# A nanobody against a bacterial peroxidase

The target is a bacterial peroxidase, with the sequence: MLAVAKDYRSATITPSEKVMLYYAEKLTTEPASIKERDIGALRKAGFSDRDIFDINQIAAYFNYVNRIADGLGVQLES

The starting nanobody, numbered sequentially rather than by an antibody scheme, is: QVQLVESGGGLVQAGGSLRLSCAVSGRTSDDYDLGWFRQAPGKEREFVATILETFPVALYADSVKGRFTISRDTAKNMVFLQMNSLKIEDTALYYCAVDTDWPGGGPDSTSQYDYWGQGTQVTVSS

All structures and binding outcomes here are computational estimates, and none has been measured.

## CDR1, CDR2 and their target neighbors

The first design makes Asp33→Ile in CDR1, where the aspartate forms a salt bridge with target Lys44. Bearing this substitution, the binder is predicted to bind much less strongly. No reliable pose emerges, but isoleucine cannot pair with lysine's charge, which probably explains the loss.

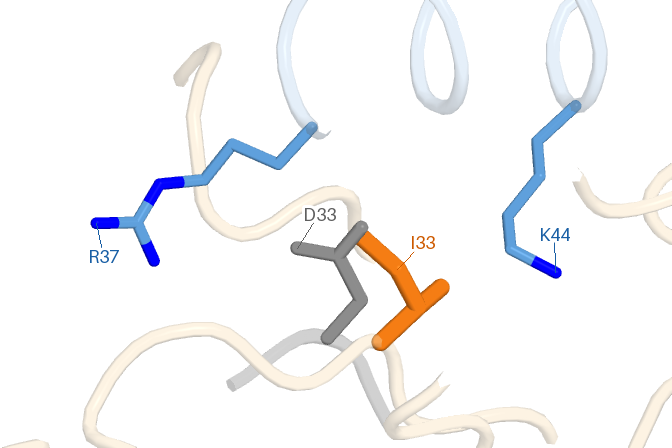
Asp33→Ile near target Arg37 and Lys44, with the old side chain gray, the new one orange and target residues blue. Throughout, dashed lines are the polar contacts of just the one model drawn; the text counts only contacts that most of the models share.

In CDR2, Pro56 rests against target Tyr22. If Pro56→Ala is made, binding is likely to be far poorer. The complex cannot be modelled with confidence. Proline may both cover the aromatic ring and hold the loop in shape.

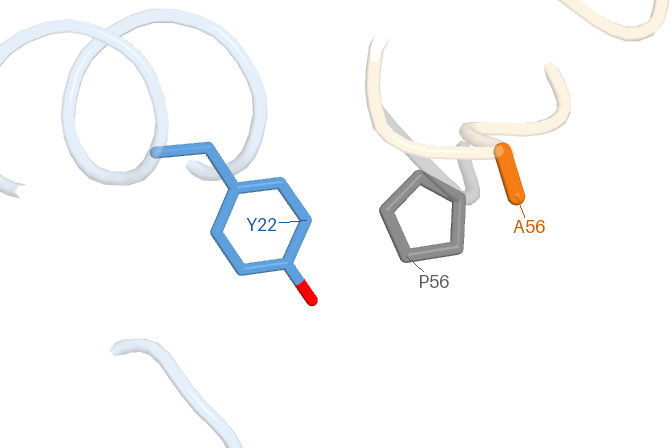
Pro56→Ala beside target Tyr22.

Binder Tyr32 only grazes target Arg37. With Tyr32→Asp, predicted binding comes out weaker than for the running best, still the starting sequence. Asp32 forms a salt bridge with Arg37, but binder Thr54 loses its hydrogen bond to target Asp38. The new charge pair apparently does not repay the disturbance.

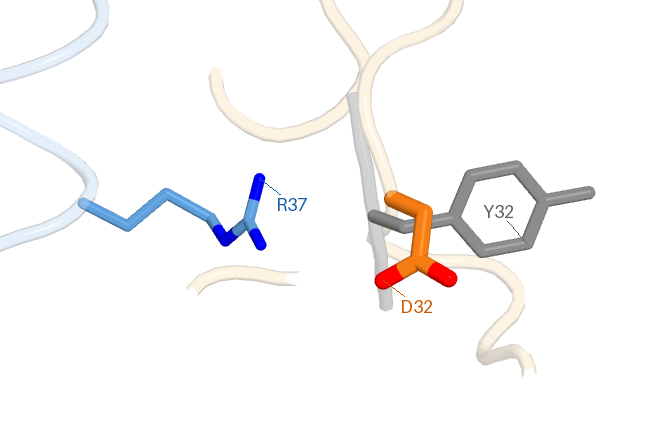
Tyr32→Asp beside target Arg37.

Tyr32→Phe/Thr54→Ile/Asp101→Asn changes all three loops. Tyr32 brushes target Arg37 and Asp101 hydrogen-bonds to that residue's backbone, while Thr54 touches Arg37 and Asp38 and hydrogen-bonds to the latter. Carrying these mutations, the binder is severely impaired in predicted binding, with no dependable pose. Isoleucine lacks threonine's hydroxyl, although no single mutation can be blamed.

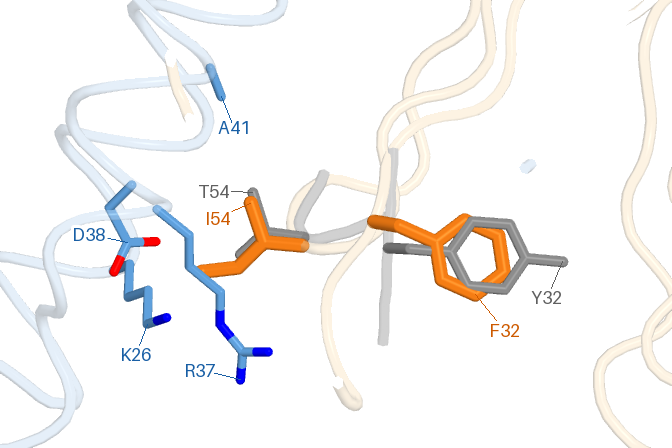
Thr54→Ile and Tyr32→Phe with target Lys26, Arg37, Asp38 and Ala41.

Asp31→Glu/Tyr32→Arg/Pro56→Ala alters Asp31's salt bridge and backbone hydrogen bond to target Arg37, Tyr32's glancing contact there, and Pro56's contact with target Tyr22. Bearing these substitutions, the binder is expected to bind less strongly. The pose is uncertain. Pro56→Ala is unfavorable alone and may contribute here too.

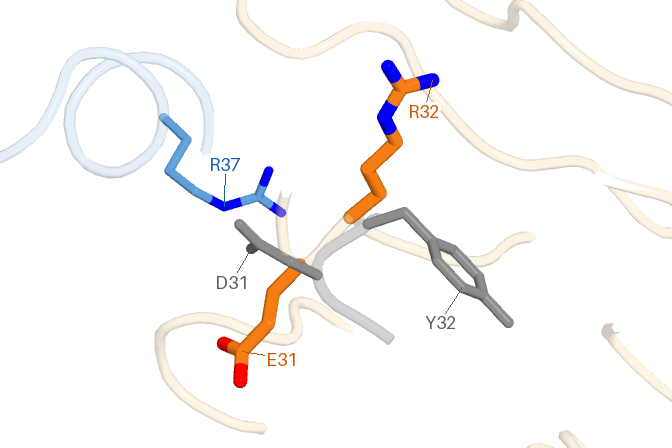
Asp31→Glu and Tyr32→Arg beside target Arg37.

Binder Phe55 lies against target Val19, Tyr22, Tyr23, Lys26, Asp38 and Ala41, while Pro56 meets Tyr22 and Tyr113 meets Lys44. If Phe55→Trp/Pro56→Asp/Tyr113→Phe is made, binding is likely to be poorer. No trustworthy pose results. A larger ring and a new charge may suit this largely nonpolar patch badly, but the effects cannot be separated.

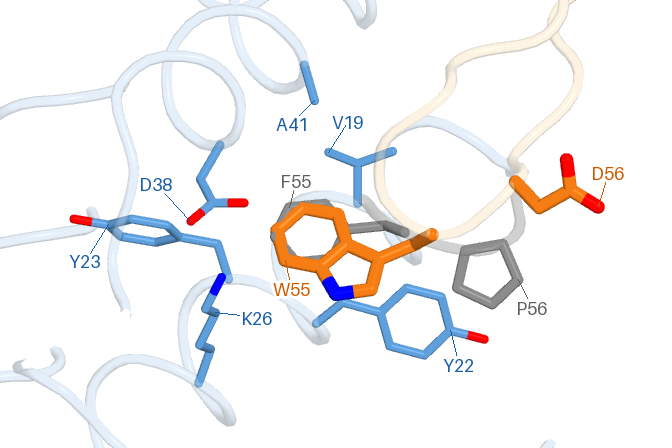
Phe55→Trp and Pro56→Asp with target Val19, Tyr22, Tyr23, Lys26, Asp38 and Ala41.

## The surface at target Arg37 and Asp38

Binder Thr54 contacts both residues and hydrogen-bonds to Asp38. With Thr54→Ser, predicted binding comes out stronger than for the running best, and this design takes its place. Serine keeps the bond and the packing at Asp38 but no longer leans on Arg37. Shedding the methyl group may let the hydroxyl settle more comfortably.

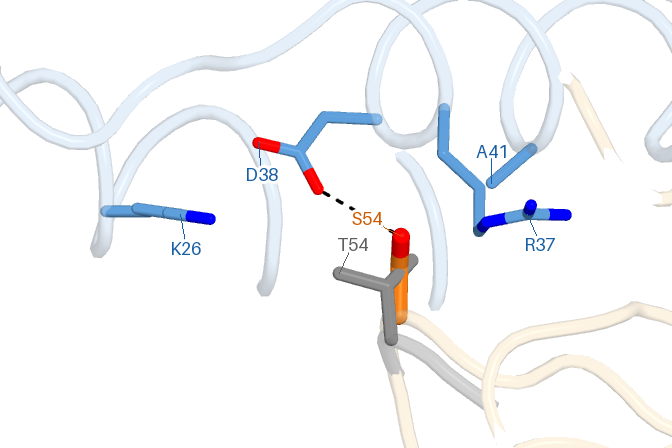
Thr54→Ser with target Lys26, Arg37, Asp38 and Ala41.

In CDR3, Thr100 meets target Arg37 through a backbone hydrogen bond. Carrying Thr100→Arg, the binder is essentially unchanged in predicted binding, so threonine stays. The bond persists, suggesting that this side chain matters little. Binder Asp99 trades its backbone hydrogen bond to Arg37 for a salt bridge.

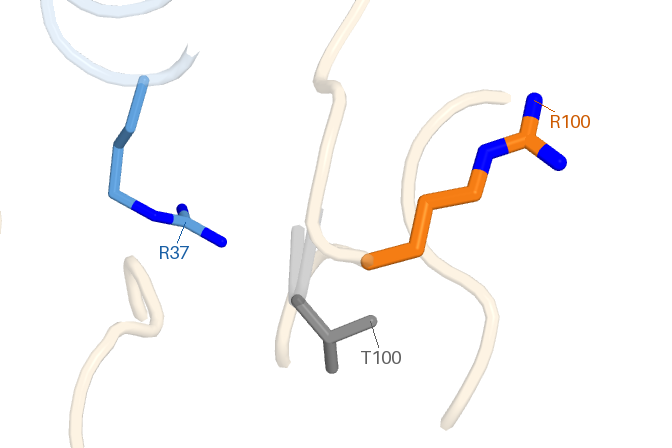
Thr100→Arg beside target Arg37.

## From target Pro15 to Lys44

Binder Leu59 lies across target Pro15, Lys44 and Ala45. Bearing the Leu59→Gln substitution, the binder is predicted to bind much less strongly. Glutamine retains only Pro15. CDR3 gains hydrogen bonds to target Glu36 and Arg37, while other contacts with Arg37 and Lys44 disappear. A polar amide seems a poor replacement for leucine on this hydrocarbon surface.

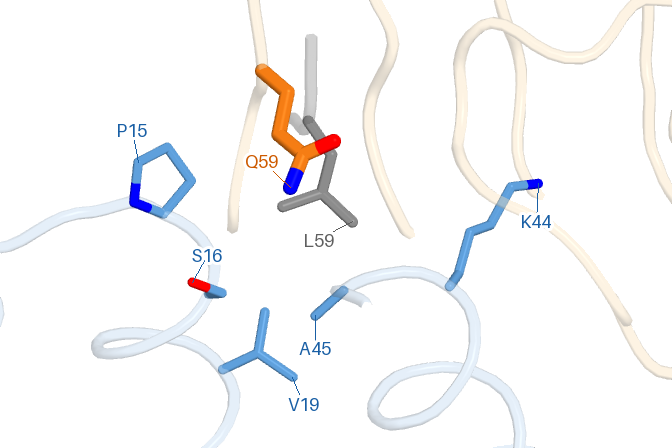
Leu59→Gln with target Pro15, Ser16, Val19, Lys44 and Ala45.

Pro107 in CDR3 has no lasting contact with the target. If Pro107→Ala is made, binding is likely to be better, and this design becomes the running best. Ala107 packs against target Lys44, and their backbones form a hydrogen bond. Removing the proline ring frees a backbone NH and relaxes the loop, either of which could allow this approach. Binder Ser54 also gains hydrogen bonds to the backbone of target Arg37 and Asp38, although binder Leu59 leaves Ala45 and binder Gln112 leaves Lys44.

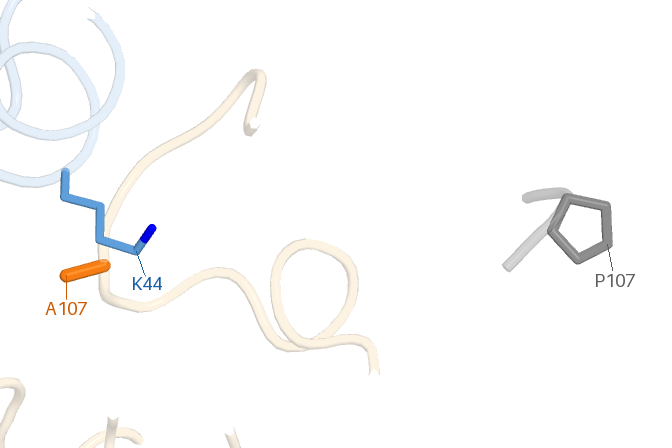
Pro107→Ala beside target Lys44, with the old binder laid onto the new pose.

Binder Val57 nestles against target Pro15, Lys18, Val19 and Tyr22. With Val57→Asp, predicted binding comes out far weaker than for the running best. Aspartate makes no stable contact, even with Lys18 nearby, and binder Ser54 loses its hydrogen bonds to target Asp38. The patch probably offers too little to compensate for stripping water from a carboxylate.

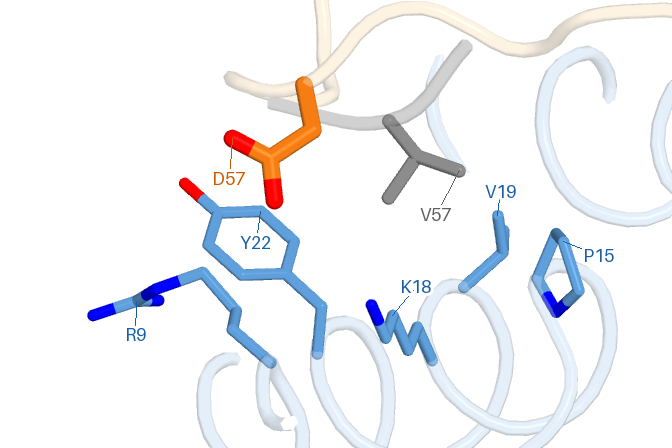
Val57→Asp with target Arg9, Pro15, Lys18, Val19 and Tyr22.

Tyr32→Leu/Phe55→Tyr/Val57→Pro changes the light touch on target Arg37 and both residues covering target Val19 and Tyr22. Carrying these mutations, the binder is greatly impaired in predicted binding and cannot be placed reliably. A buried hydroxyl at 55 or a second consecutive proline at 57 could disrupt CDR2, but neither is tested alone.

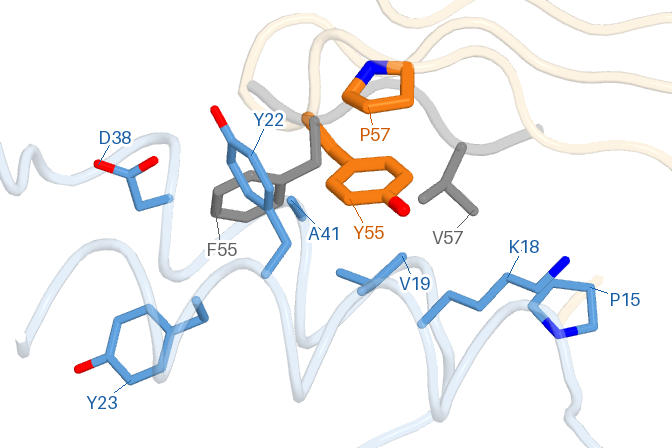
Phe55→Tyr and Val57→Pro with target Pro15, Lys18, Val19, Tyr22, Tyr23, Asp38 and Ala41.

## Along the target helix from Glu36 to Ala45

Binder Asp31 now forms salt bridges with target Lys35 and Arg37, Pro103 touches Gly40 and makes a backbone hydrogen bond with Arg43, and Gln112 has no steady partner. Bearing Asp31→Tyr/Pro103→Val/Gln112→Ser, the binder is predicted to bind more strongly, and all three mutations are carried forward. Tyr31 packs against Arg37, Val103 loses regular contact, and Ser112 skims target Lys44. Binder Trp102 gains contact with Gly40, while binder Asp33 loses a salt bridge to Arg37. Aromatic packing may suit this arginine, but the credit belongs to the combination.

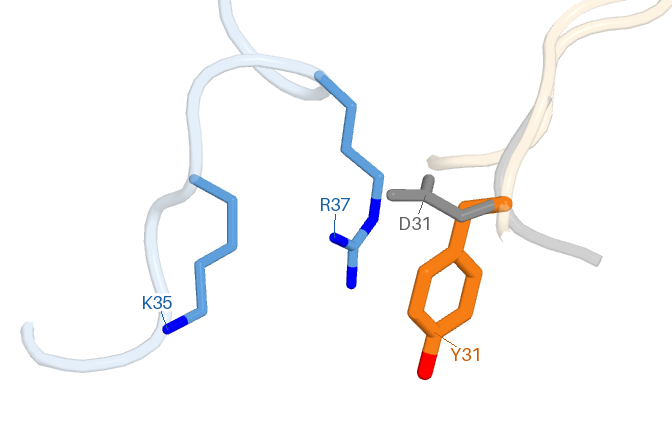
Asp31→Tyr with target Lys35 and Arg37.

Binder Leu52 sits on target Ala41 and Lys44, Val57 covers the patch from Pro15 to Tyr22, and Ala107 packs against and hydrogen-bonds to Lys44. If Leu52→Pro/Val57→Leu/Ala107→Val is made, binding is likely to be far poorer. No convincing pose is found. Proline may distort CDR2, or the larger side chains may crowd their sites.

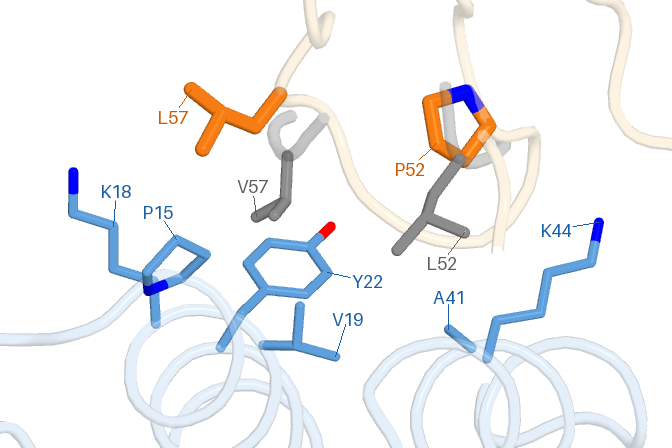
Val57→Leu and Leu52→Pro with target Pro15, Lys18, Val19, Tyr22, Ala41 and Lys44.

Binder Ser54 touches target Arg37 and Asp38, hydrogen-bonding to both backbones and to the Asp38 side chain. With Ser54→Asn, predicted binding comes out weaker than for the running best. Asparagine keeps the other contacts but loses the packing and backbone bond at Asp38. As with threonine, the extra bulk seems to fit less well than serine.

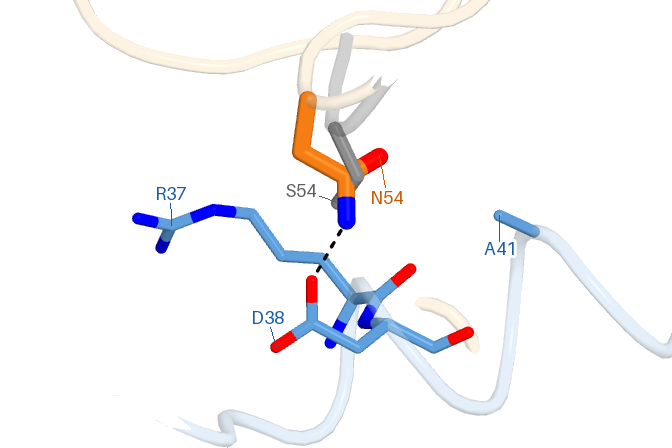
Ser54→Asn with target Arg37, Asp38 and Ala41.

Binder Gly106 lightly brushes target Arg43 and Lys44. Carrying Gly106→Tyr, the binder is about unchanged in predicted binding, and glycine is retained. The ring reaches target Gly46, a peripheral contact that apparently adds little.

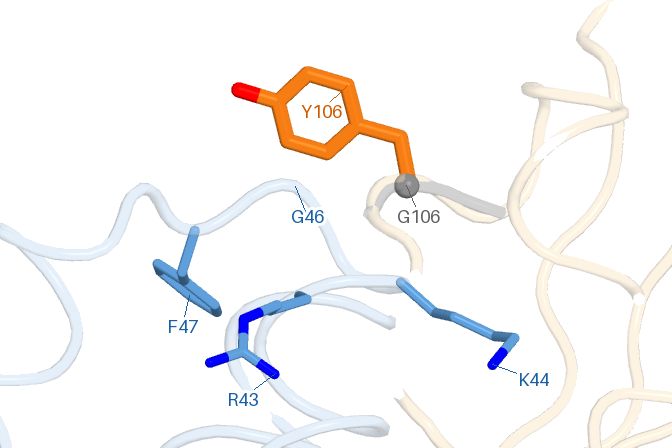
Gly106→Tyr with target Arg43, Lys44, Gly46 and Phe47.

## What the target asks of a binder

The best design overall carries Asp31→Tyr/Thr54→Ser/Pro103→Val/Pro107→Ala/Gln112→Ser. Its interface is modelled with confidence, and it is predicted to bind far more strongly than the starting nanobody.

Its sequence is: QVQLVESGGGLVQAGGSLRLSCAVSGRTSDYYDLGWFRQAPGKEREFVATILESFPVALYADSVKGRFTISRDTAKNMVFLQMNSLKIEDTALYYCAVDTDWVGGGADSTSSYDYWGQGTQVTVSS

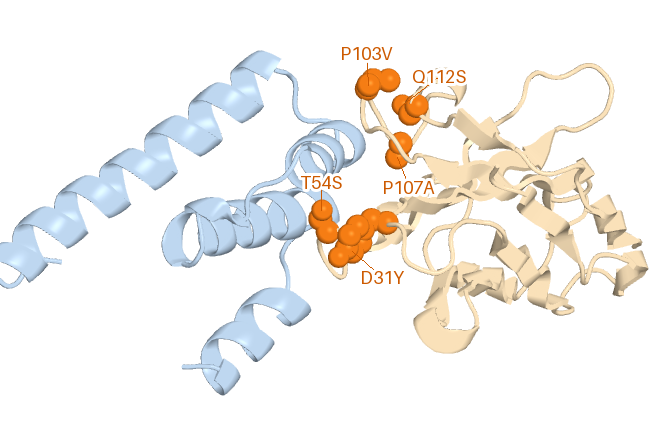
The whole final complex, with the target pale blue, the binder pale orange and side chains that differ from the start as orange spheres.

The predictions favor a nonpolar CDR2 face. Binder Phe55, Pro56 and Val57 cover the target surface around Val19 and Tyr22, while Leu52 and Leu59 extend it to Ala41, Lys44 and Ala45. Position 54 does best with a small hydroxyl side chain that can hydrogen-bond at target Asp38.

Around target Lys44, they favor an acid at binder position 33 and alanine over proline at 107, with Asp99 adding a salt bridge and Tyr113 adding packing. Target Arg37 accepts aromatic contact from binder Tyr31 and Trp102, although neither contribution is isolated.

The predictions argue against removing the charge at 33 or the proline at 56, putting polar groups at 57 or 59, and enlarging residue 54. Extra contacts alone are not enough: the salt bridge from Asp32 comes with weaker predicted binding, and larger side chains at 100 and 106 bring no clear gain.